Interviewer: What is the target, and where is its site?

Designer: It is a response regulator from Robiginitalea, or possibly one domain of it. The modelled site is a helical surface and a neighboring strand.

Interviewer: The target sequence is: MISPAKPTQDNPPSPPRSILLVDDDEMSLFVNRVVVRRTFPDATVSQLLSAGDALEQLLDPGKTLPDLLIMDVNMPVMDAWDFMEALSGAERDLSGMKLYFLTAEVQPSDQARIEKYDLQDAMRVKPLSEAMLAEMVH

The binder is a 112-residue nanobody, starting as: EVQLVESGGGLVQAGGSLRLSCVASGINENIEYIAWYRQPPGNERDWVATIDPGYDSYADSVKGRFTVSRDNAKNTLYLQMNSLEPEDTATYYCWDLIYDIWGQGTLVTVSS

Computed backbone of the complex, before any changes:
Amino acid sequence: MISPAKPTQDNPPSPPRSILLVDDDEMSLFVNRVVVRRTFPDATVSQLLSAGDALEQLLDPGKTLPDLLIMDVNMPVMDAWDFMEALSGAERDLSGMKLYFLTAEVQPSDQARIEKYDLQDAMRVKPLSEAMLAEMVH
Amino acid sequence: EVQLVESGGGLVQAGGSLRLSCVASGINENIEYIAWYRQPPGNERDWVATIDPGYDSYADSVKGRFTVSRDNAKNTLYLQMNSLEPEDTATYYCWDLIYDIWGQGTLVTVSS
């Protein structure tokens, strides 16, 4: 099941220790890494250029989940909706991970998919900001 | 006030090389979050390269030909441009993400 805006089991006020950024645009990743490093200077920040690579990592039970995953909505080959479909079919427990999606604009055509995956509180409009990141870890 | 000054542009034959410099100066002189852009004549600015330790990145059109580097003692970023092509003709800018400022640019002309 898709994780909501915050996990239920941990000390929510604690900053995340690991953050994964997923975006096919290298300049977007650069900008977002800077914002994340300024907001959470002690966190380990990693990145992937595709949703497919992210999916492979998340579904490997031998790999530790990031505390926070921030993914761009529009990517080639596998977009955010393809990614969510694959996750909904998987059996791994993702409840320890917070998941957010970044988009330039929430399109009216996205509304059915947002409802399908219960992502109403997980959508954020670019640009990523320190205030937005603080919101994500509430 | 932070200022960025690009230099090293000029006229070069196709296949040649140039090294551009971007020098940052001002109250906060650290150049941690600088990127290179270029603006071909009559076109919009395009991203070229970013230096970020462990995450140096390049536009597809320049991969393998351009390299970024840094001299922290001089507060300078470099763009080494090899195997230049006429399509690389542009005004080259550095951009500071933190202060959202641009240098005035340095013109590179690659003749065929």
């Amino acid at each position: 099941m898709i994780s909501p805006a915050k996990p239920t089991q941990d000390n929510p006020p604690s900053p995340p220790r690991s953050i994964l950024l997923v975006d096919d645009d290298e300049m977007s990743l650069f900008v977002n890494r800077v914002v994340v490093r300024r907001t959470f200077p002690d966190a380990t920040v990693s990145q992937l250029l595709s949703a497919g690579d992210a999916l492979e990592q998340l579904l490997d039970p031998g790999k530790t989940l990031p505390d926070l995953l921030i993914m761009d909505v529009n990517m080639p080959v596998m977009d955010a909706w393809d990614f969510m479909e694959a996750l909904s079919g998987a059996e791994r427990d993702l409840s320890g991970m917070k998941l957010y999606f970044l988009t330039a604009e929430v399109q009216p055509s996205d509304q059915a998919r947002i409802e399908k995956y219960d992502l109403q509180d997980a959508m954020r409009v670019k640009p990523l900001s320190e205030a937005m990141l603080a919101e994500m870890v509430h | 006030e932070v200022q960025l000054v690009e230099s090293g542009g000029g006229l070069v034959q196709a296949g040649g090389s140039l090294r551009l410099s971007c020098v940052a100066s001002g109250i906060n002189e650290n150049i941690e979050y600088i990127a290179w852009y270029r603006q071909p004549p009559g076109n919009e600015r395009d991203w070229v390269a970013t230096i970020d330790p462990g995450y140096d990145s390049y536009a597809d059109s320049v991969k393998g030909r351009f390299t970024v580097s840094r001299d922290n003692a001089k507060n300078t970023l470099y763009l080494q441009m090899n195997s230049l092509e006429p399509e690389d003709t542009a005004t080259y800018y550095c951009w500071d993400l933190i202060y959202d400022i641009w240098g005035q640019g340095t013109l590179v002309t690659v003749s065929s």

What do the outcomes rest on?

Designer: Every structure and every verdict on binding is computed, not measured. Each mutant is compared with the baseline, the best design so far.

Interviewer: What happens with threonine in place of Ile34, in the binder's first binding loop, CDR1?

Designer: The starting design has no reliable placement on the target, so its contacts are unknown. This change is computed to be neutral and is not kept. Thr34 only grazes the target's Phe30, perhaps too lightly to matter.

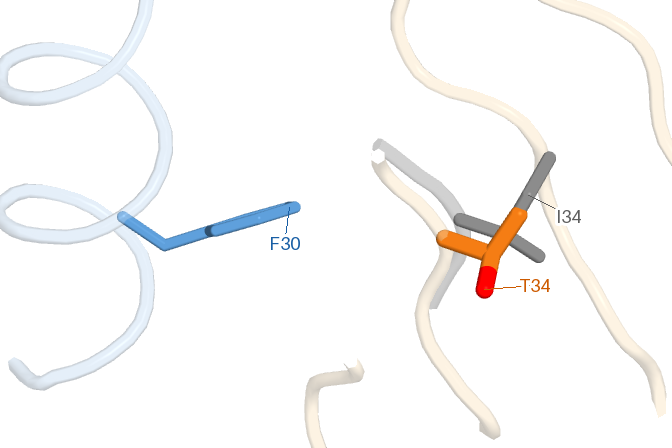
Threonine in place of Ile34 near target Phe30, with the old side chain gray, the new one orange and target residues blue. Only one of the repeated predictions is pictured each time, with dashes for its possible hydrogen bonds; the text goes by what most predictions agree on, which may be fewer bonds.

Interviewer: And aspartate in place of Trp95, in CDR3?

Designer: That is computed to be unfavorable. A large aromatic ring gives way to a small acid, but the binder's placement remains uncertain, so contacts cannot explain the result.

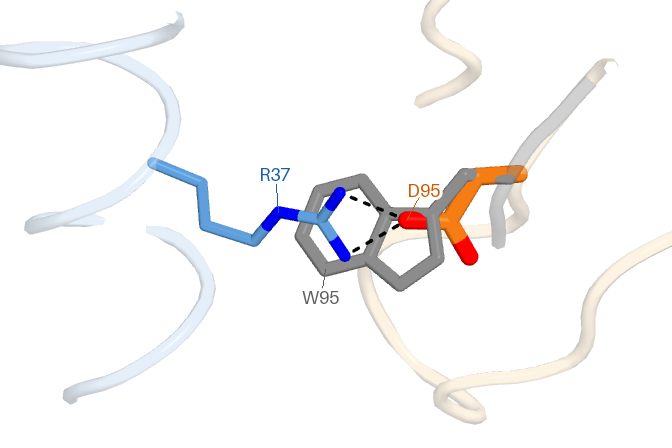
Aspartate in place of Trp95 near target Arg37, with the old binder laid onto the new pose.

Interviewer: What about aspartate in place of Tyr33, in CDR1?

Designer: The computed effect is unfavorable. No dependable pose emerges, leaving it open whether the lost ring or the added charge is responsible.

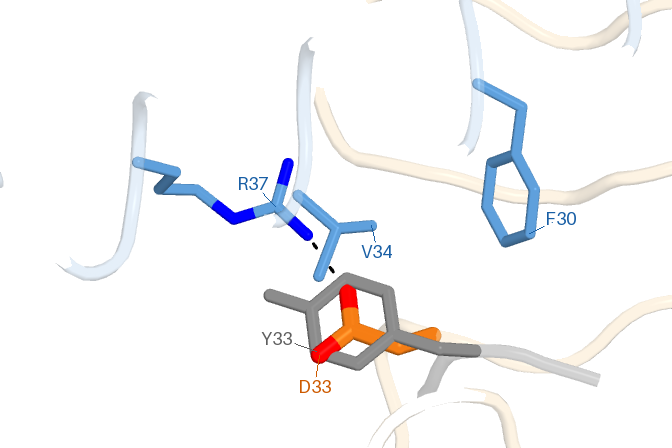
Aspartate in place of Tyr33, with target Phe30, Val34 and Arg37.

Interviewer: How does proline in place of Thr50, in CDR2, fare?

Designer: It is computed to be unfavorable, again without a settled pose. Proline restricts the backbone and removes a hydrogen-bond donor, which might disturb the binder's local fold.

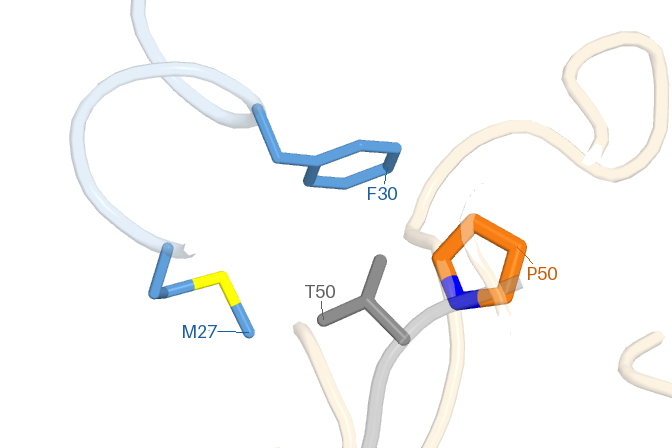
Proline in place of Thr50, beside target Met27 and Phe30.

Interviewer: What does alanine in place of Leu97 do in CDR3?

Designer: This change is computed to be favorable, and the mutant becomes the baseline. Ala97 rests against the target's Phe30 and Val34, while its backbone hydrogen-bonds to target Arg38. A methyl group probably lets the loop approach this hydrophobic patch more closely than leucine allows.

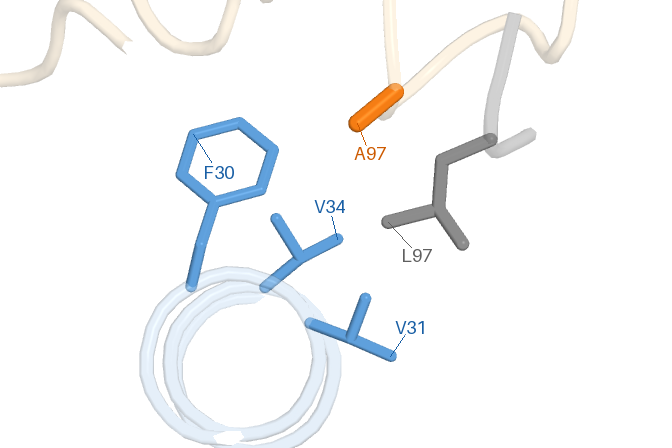
Alanine in place of Leu97, with target Phe30, Val31 and Val34.

Interviewer: And phenylalanine in place of that Ala97, against the same patch?

Designer: It is computed to be unfavorable, and the pose becomes uncertain. Leucine and phenylalanine are both hydrophobic and both trail alanine, which suggests that space is the constraint.

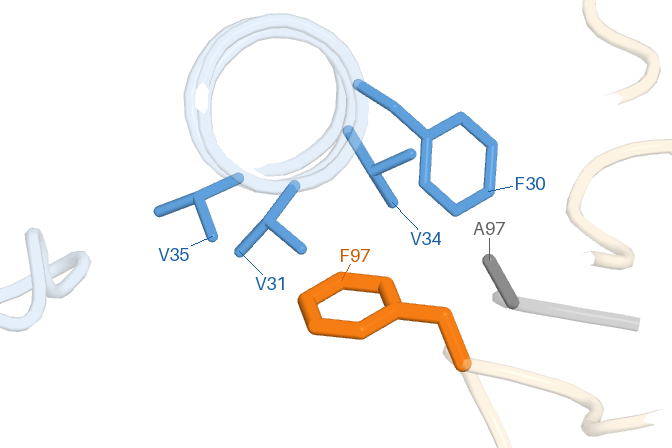
Phenylalanine in place of Ala97, with target Phe30, Val31, Val34 and Val35.

Interviewer: What about asparagine in place of Ser57, in CDR2?

Designer: Ser57 lies against the target's Glu26. Replacing it is computed to be unfavorable, and the binder can no longer be placed reliably. The larger amide may not fit where serine does.

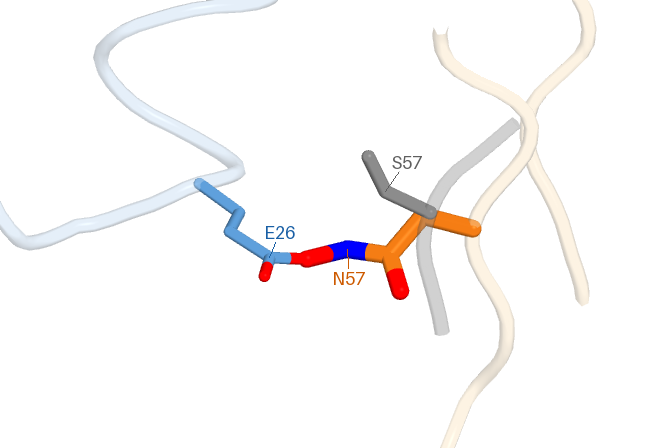
Asparagine in place of Ser57, beside target Glu26.

Interviewer: Suppose the binder has glycine in place of Ala97.

Designer: That removes the methyl touching target Phe30 and Val34. The computed outcome is about even, so alanine stays. Gly97 keeps the backbone bond to target Arg38, while the binder's Trp95 gains contact with target Phe30, and its Ile98 with target Arg37. These neighbors may make up for the missing methyl.

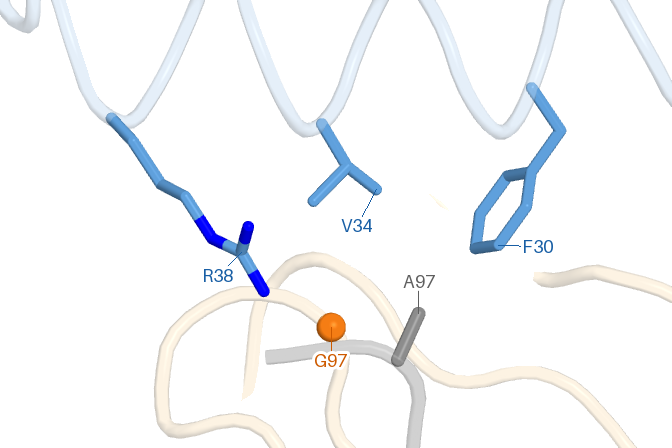
Glycine in place of Ala97, with target Phe30, Val34 and Arg38.

Interviewer: What about phenylalanine in place of Tyr58, together with valine in place of Ile98?

Designer: Tyr58, in CDR2, just brushes target Glu26, and Ile98, in CDR3, hydrogen-bonds through its backbone to target Arg38. The pair is computed to be unfavorable. Both changes are conservative, yet no trustworthy pose remains, and neither can be singled out.

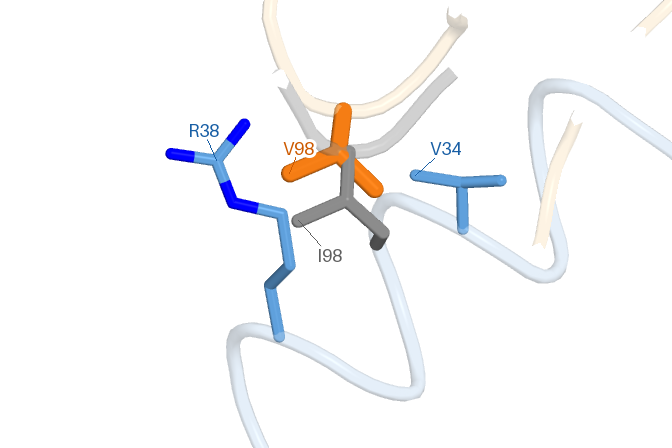
Valine in place of Ile98, near target Val34 and Arg38.

Interviewer: And asparagine in place of Tyr33?

Designer: In this baseline, Tyr33 lies across the target's Phe30, Val34 and Arg37. The change is computed to be strongly unfavorable and leaves the pose unresolved. A short amide probably cannot cover the nonpolar surface that the ring spans.

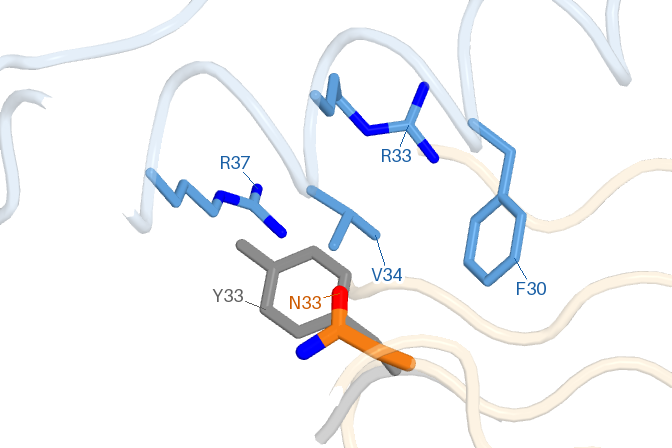
Asparagine in place of Tyr33, with target Phe30, Arg33, Val34 and Arg37.

Interviewer: What comes of glutamine in place of Gly54, in CDR2?

Designer: Gly54 has no consistent contact with the target. This mutant is computed to be strongly favorable, so Gln54 joins Ala97 in the baseline. The glutamine hydrogen-bonds to the backbone of target Val45. Its length and polar tip seem to give the binder an anchor on the strand beside the helix.

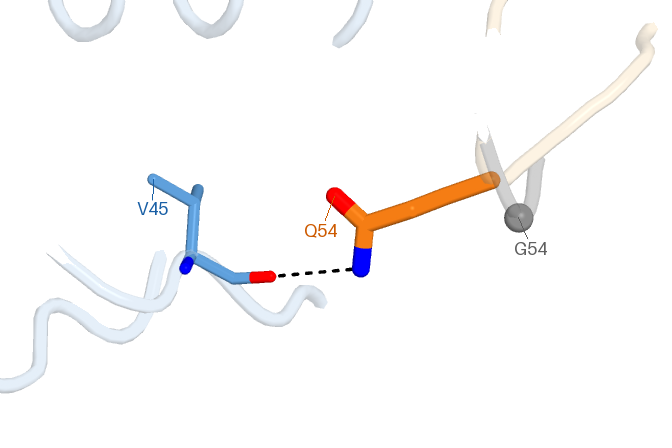
Glutamine in place of Gly54, beside target Val45.

Interviewer: How about threonine in place of Tyr33, plus asparagine in place of Tyr55?

Designer: Tyr33 still covers target Phe30, Val34 and Arg37. Tyr55, in CDR2, leans on target Arg33 and Gln47 and hydrogen-bonds to the latter's backbone. Together the changes are computed to be strongly unfavorable, with no clear placement. Losing rings over both helix and strand is the likely cause, though Tyr55's share is unknown.

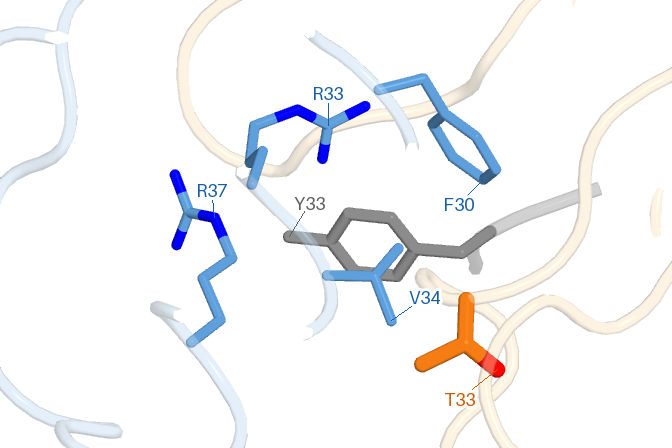
Threonine in place of Tyr33, with target Phe30, Arg33, Val34 and Arg37.

Interviewer: And valine in place of Ile31, with glutamate in place of Ile98?

Designer: Ile31, in CDR1, makes no lasting target contact. Ile98 now rests on target Arg37, besides its backbone bond to Arg38. The pair is computed to be neutral and is not carried forward. Val31 stays out of contact, while Glu98 keeps the backbone bond and forms a salt bridge with Arg37. The binder's Ala35 gains contact with target Phe30, and its Trp95 with target Met27 and Val31, but Ala97 loses target Val34. Gains and losses may cancel.

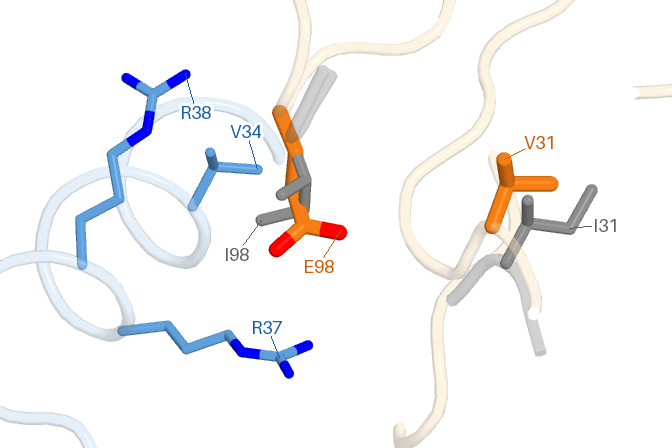
Glutamate in place of Ile98 and valine in place of Ile31, with target Val34, Arg37 and Arg38.

Interviewer: What does glutamate in place of Ile98 do alone?

Designer: Starting from the same contacts with target Arg37 and Arg38, it is computed to make little difference, and the baseline stands. The backbone bond persists, but no salt bridge appears. Trp95 picks up target Met27, and Ala97 again loses target Val34. The backbone bond may matter more here than charge pairing.

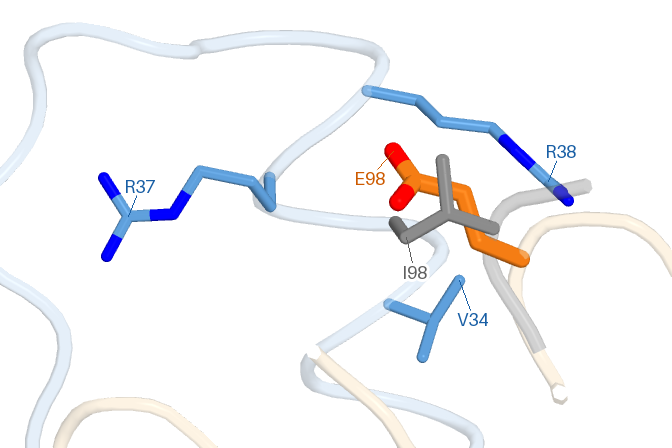
Glutamate in place of Ile98, with target Val34, Arg37 and Arg38.

Interviewer: What about glutamine in place of Tyr33?

Designer: Replacing the ring that spans target Phe30, Val34 and Arg37 is computed to be strongly unfavorable. Gln33 touches only Val34. Salt bridges from the binder's Glu32 to target Arg37 and from its Lys63 to target Glu26 disappear. New contacts, including a bridge from binder Asp52 to target Arg37, apparently cannot replace the ring's broad coverage.

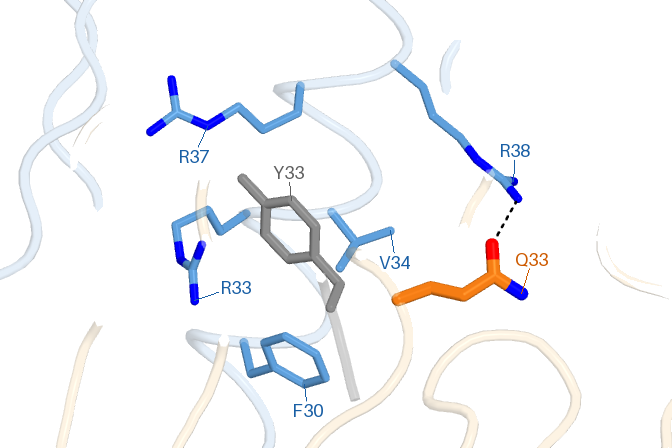
Glutamine in place of Tyr33, with target Phe30, Arg33, Val34, Arg37 and Arg38.

Interviewer: And aspartate in place of Tyr33 on the current baseline, where the ring touches an arginine as well as the hydrophobic patch?

Designer: The computed result is strongly unfavorable. Asp33 still touches target Phe30 and Val34 and forms salt bridges with target Arg33 and Arg37, and nearby binder acids gain bridges too. However, Gln54 loses its bond to target Val45, Tyr55 leaves target Arg33, and framework Tyr37 leaves target Met27. The charge pairing may pull the binder away from a better overall fit.

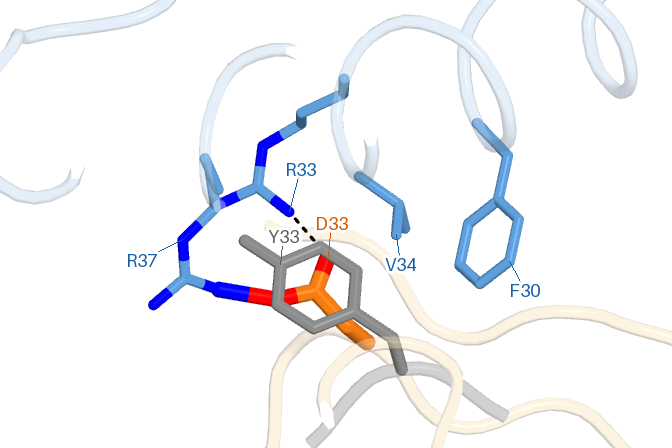
Aspartate in place of Tyr33, with target Phe30, Arg33, Val34 and Arg37.

Interviewer: What happens with glutamate in place of Gln54 and proline in place of Ile98?

Designer: Gln54 bonds to the backbone of target Val45, and Ile98 meets target Arg37 and Arg38. This combination is computed to be unfavorable. Glu54 pairs with Arg37 instead, while the binder's Glu32 and Tyr33 lose that arginine. Pro98 keeps the backbone bond and touches target Val34, which Ala97 loses. Glutamate lacks glutamine's donor group, which could explain the lost strand contact, but either change may contribute to the outcome.

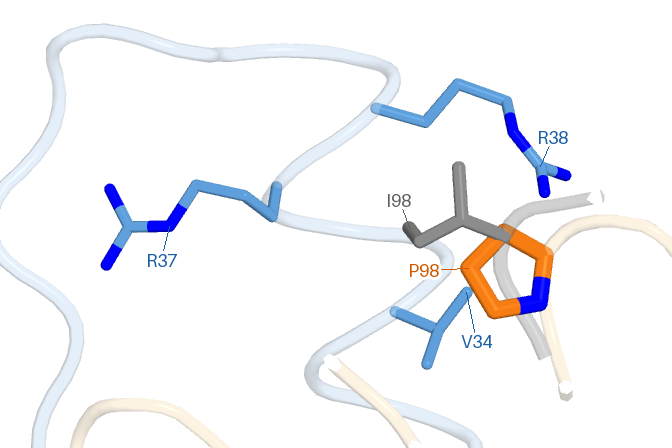
Proline in place of Ile98, with target Val34, Arg37 and Arg38.

Interviewer: And valine in place of Ile34, with threonine in place of Asp56?

Designer: Ile34 only skims target Phe30, and Asp56, in CDR2, barely reaches target Glu26. The pair is computed to be favorable, and both changes enter the baseline. Val34 touches Phe30 just as lightly, and Thr56 has no persistent target contact, so contacts do not explain the gain. Removing an acid near Glu26 might ease repulsion, but neither change is isolated.

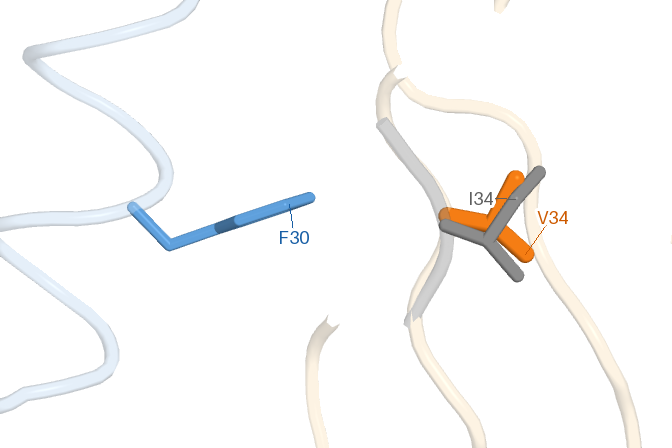
Valine in place of Ile34, near target Phe30.

Interviewer: Which design is best overall?

Designer: The one carrying Val34, Gln54, Thr56 and Ala97. It is computed to be far more favorable than the start, with a confidently predicted interface. Its sequence is: EVQLVESGGGLVQAGGSLRLSCVASGINENIEYVAWYRQPPGNERDWVATIDPQYTSYADSVKGRFTVSRDNAKNTLYLQMNSLEPEDTATYYCWDAIYDIWGQGTLVTVSS

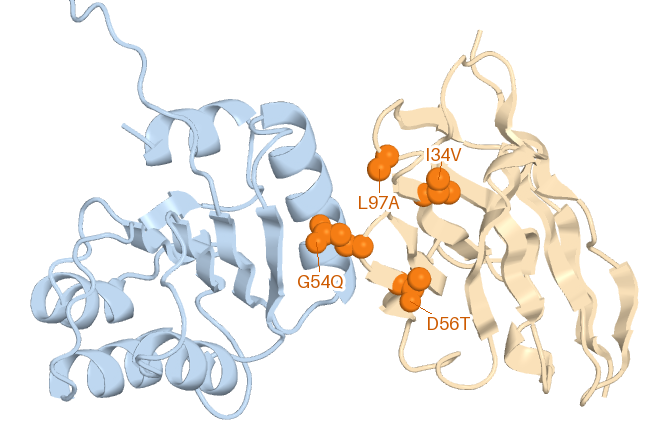
The whole final complex, with the target pale blue, the binder pale orange and side chains that differ from the start as orange spheres.

Interviewer: So what does this target want from a binder?

Designer: On the helix, the predictions favor tyrosine at binder position 33, covering target Phe30, Arg33, Val34 and Arg37. They favor a small residue at 97, alanine or glycine, with the backbones of 97 and 98 bonding to target Arg38. On the strand, they favor glutamine at 54 reaching the backbone of target Val45, alongside Tyr55 against target Gln47.

Around that core, the binder's Tyr37, Trp47 and Thr50 meet target Met27, and its small Ser57 sits against target Glu26. Its Glu32, Asp52 and Lys63 pair with target Arg37, Arg33 and Glu26, respectively.

The predictions disfavor bulk at binder position 97, smaller polar residues at 33 and asparagine at 57, as well as proline at 50 or aspartate at 95 in the starting design. Acids added near the target's arginines bring no predicted gain in these mutants, even when salt bridges form. Keeping the aromatic packing and the hydrogen bond to the strand appears to matter more.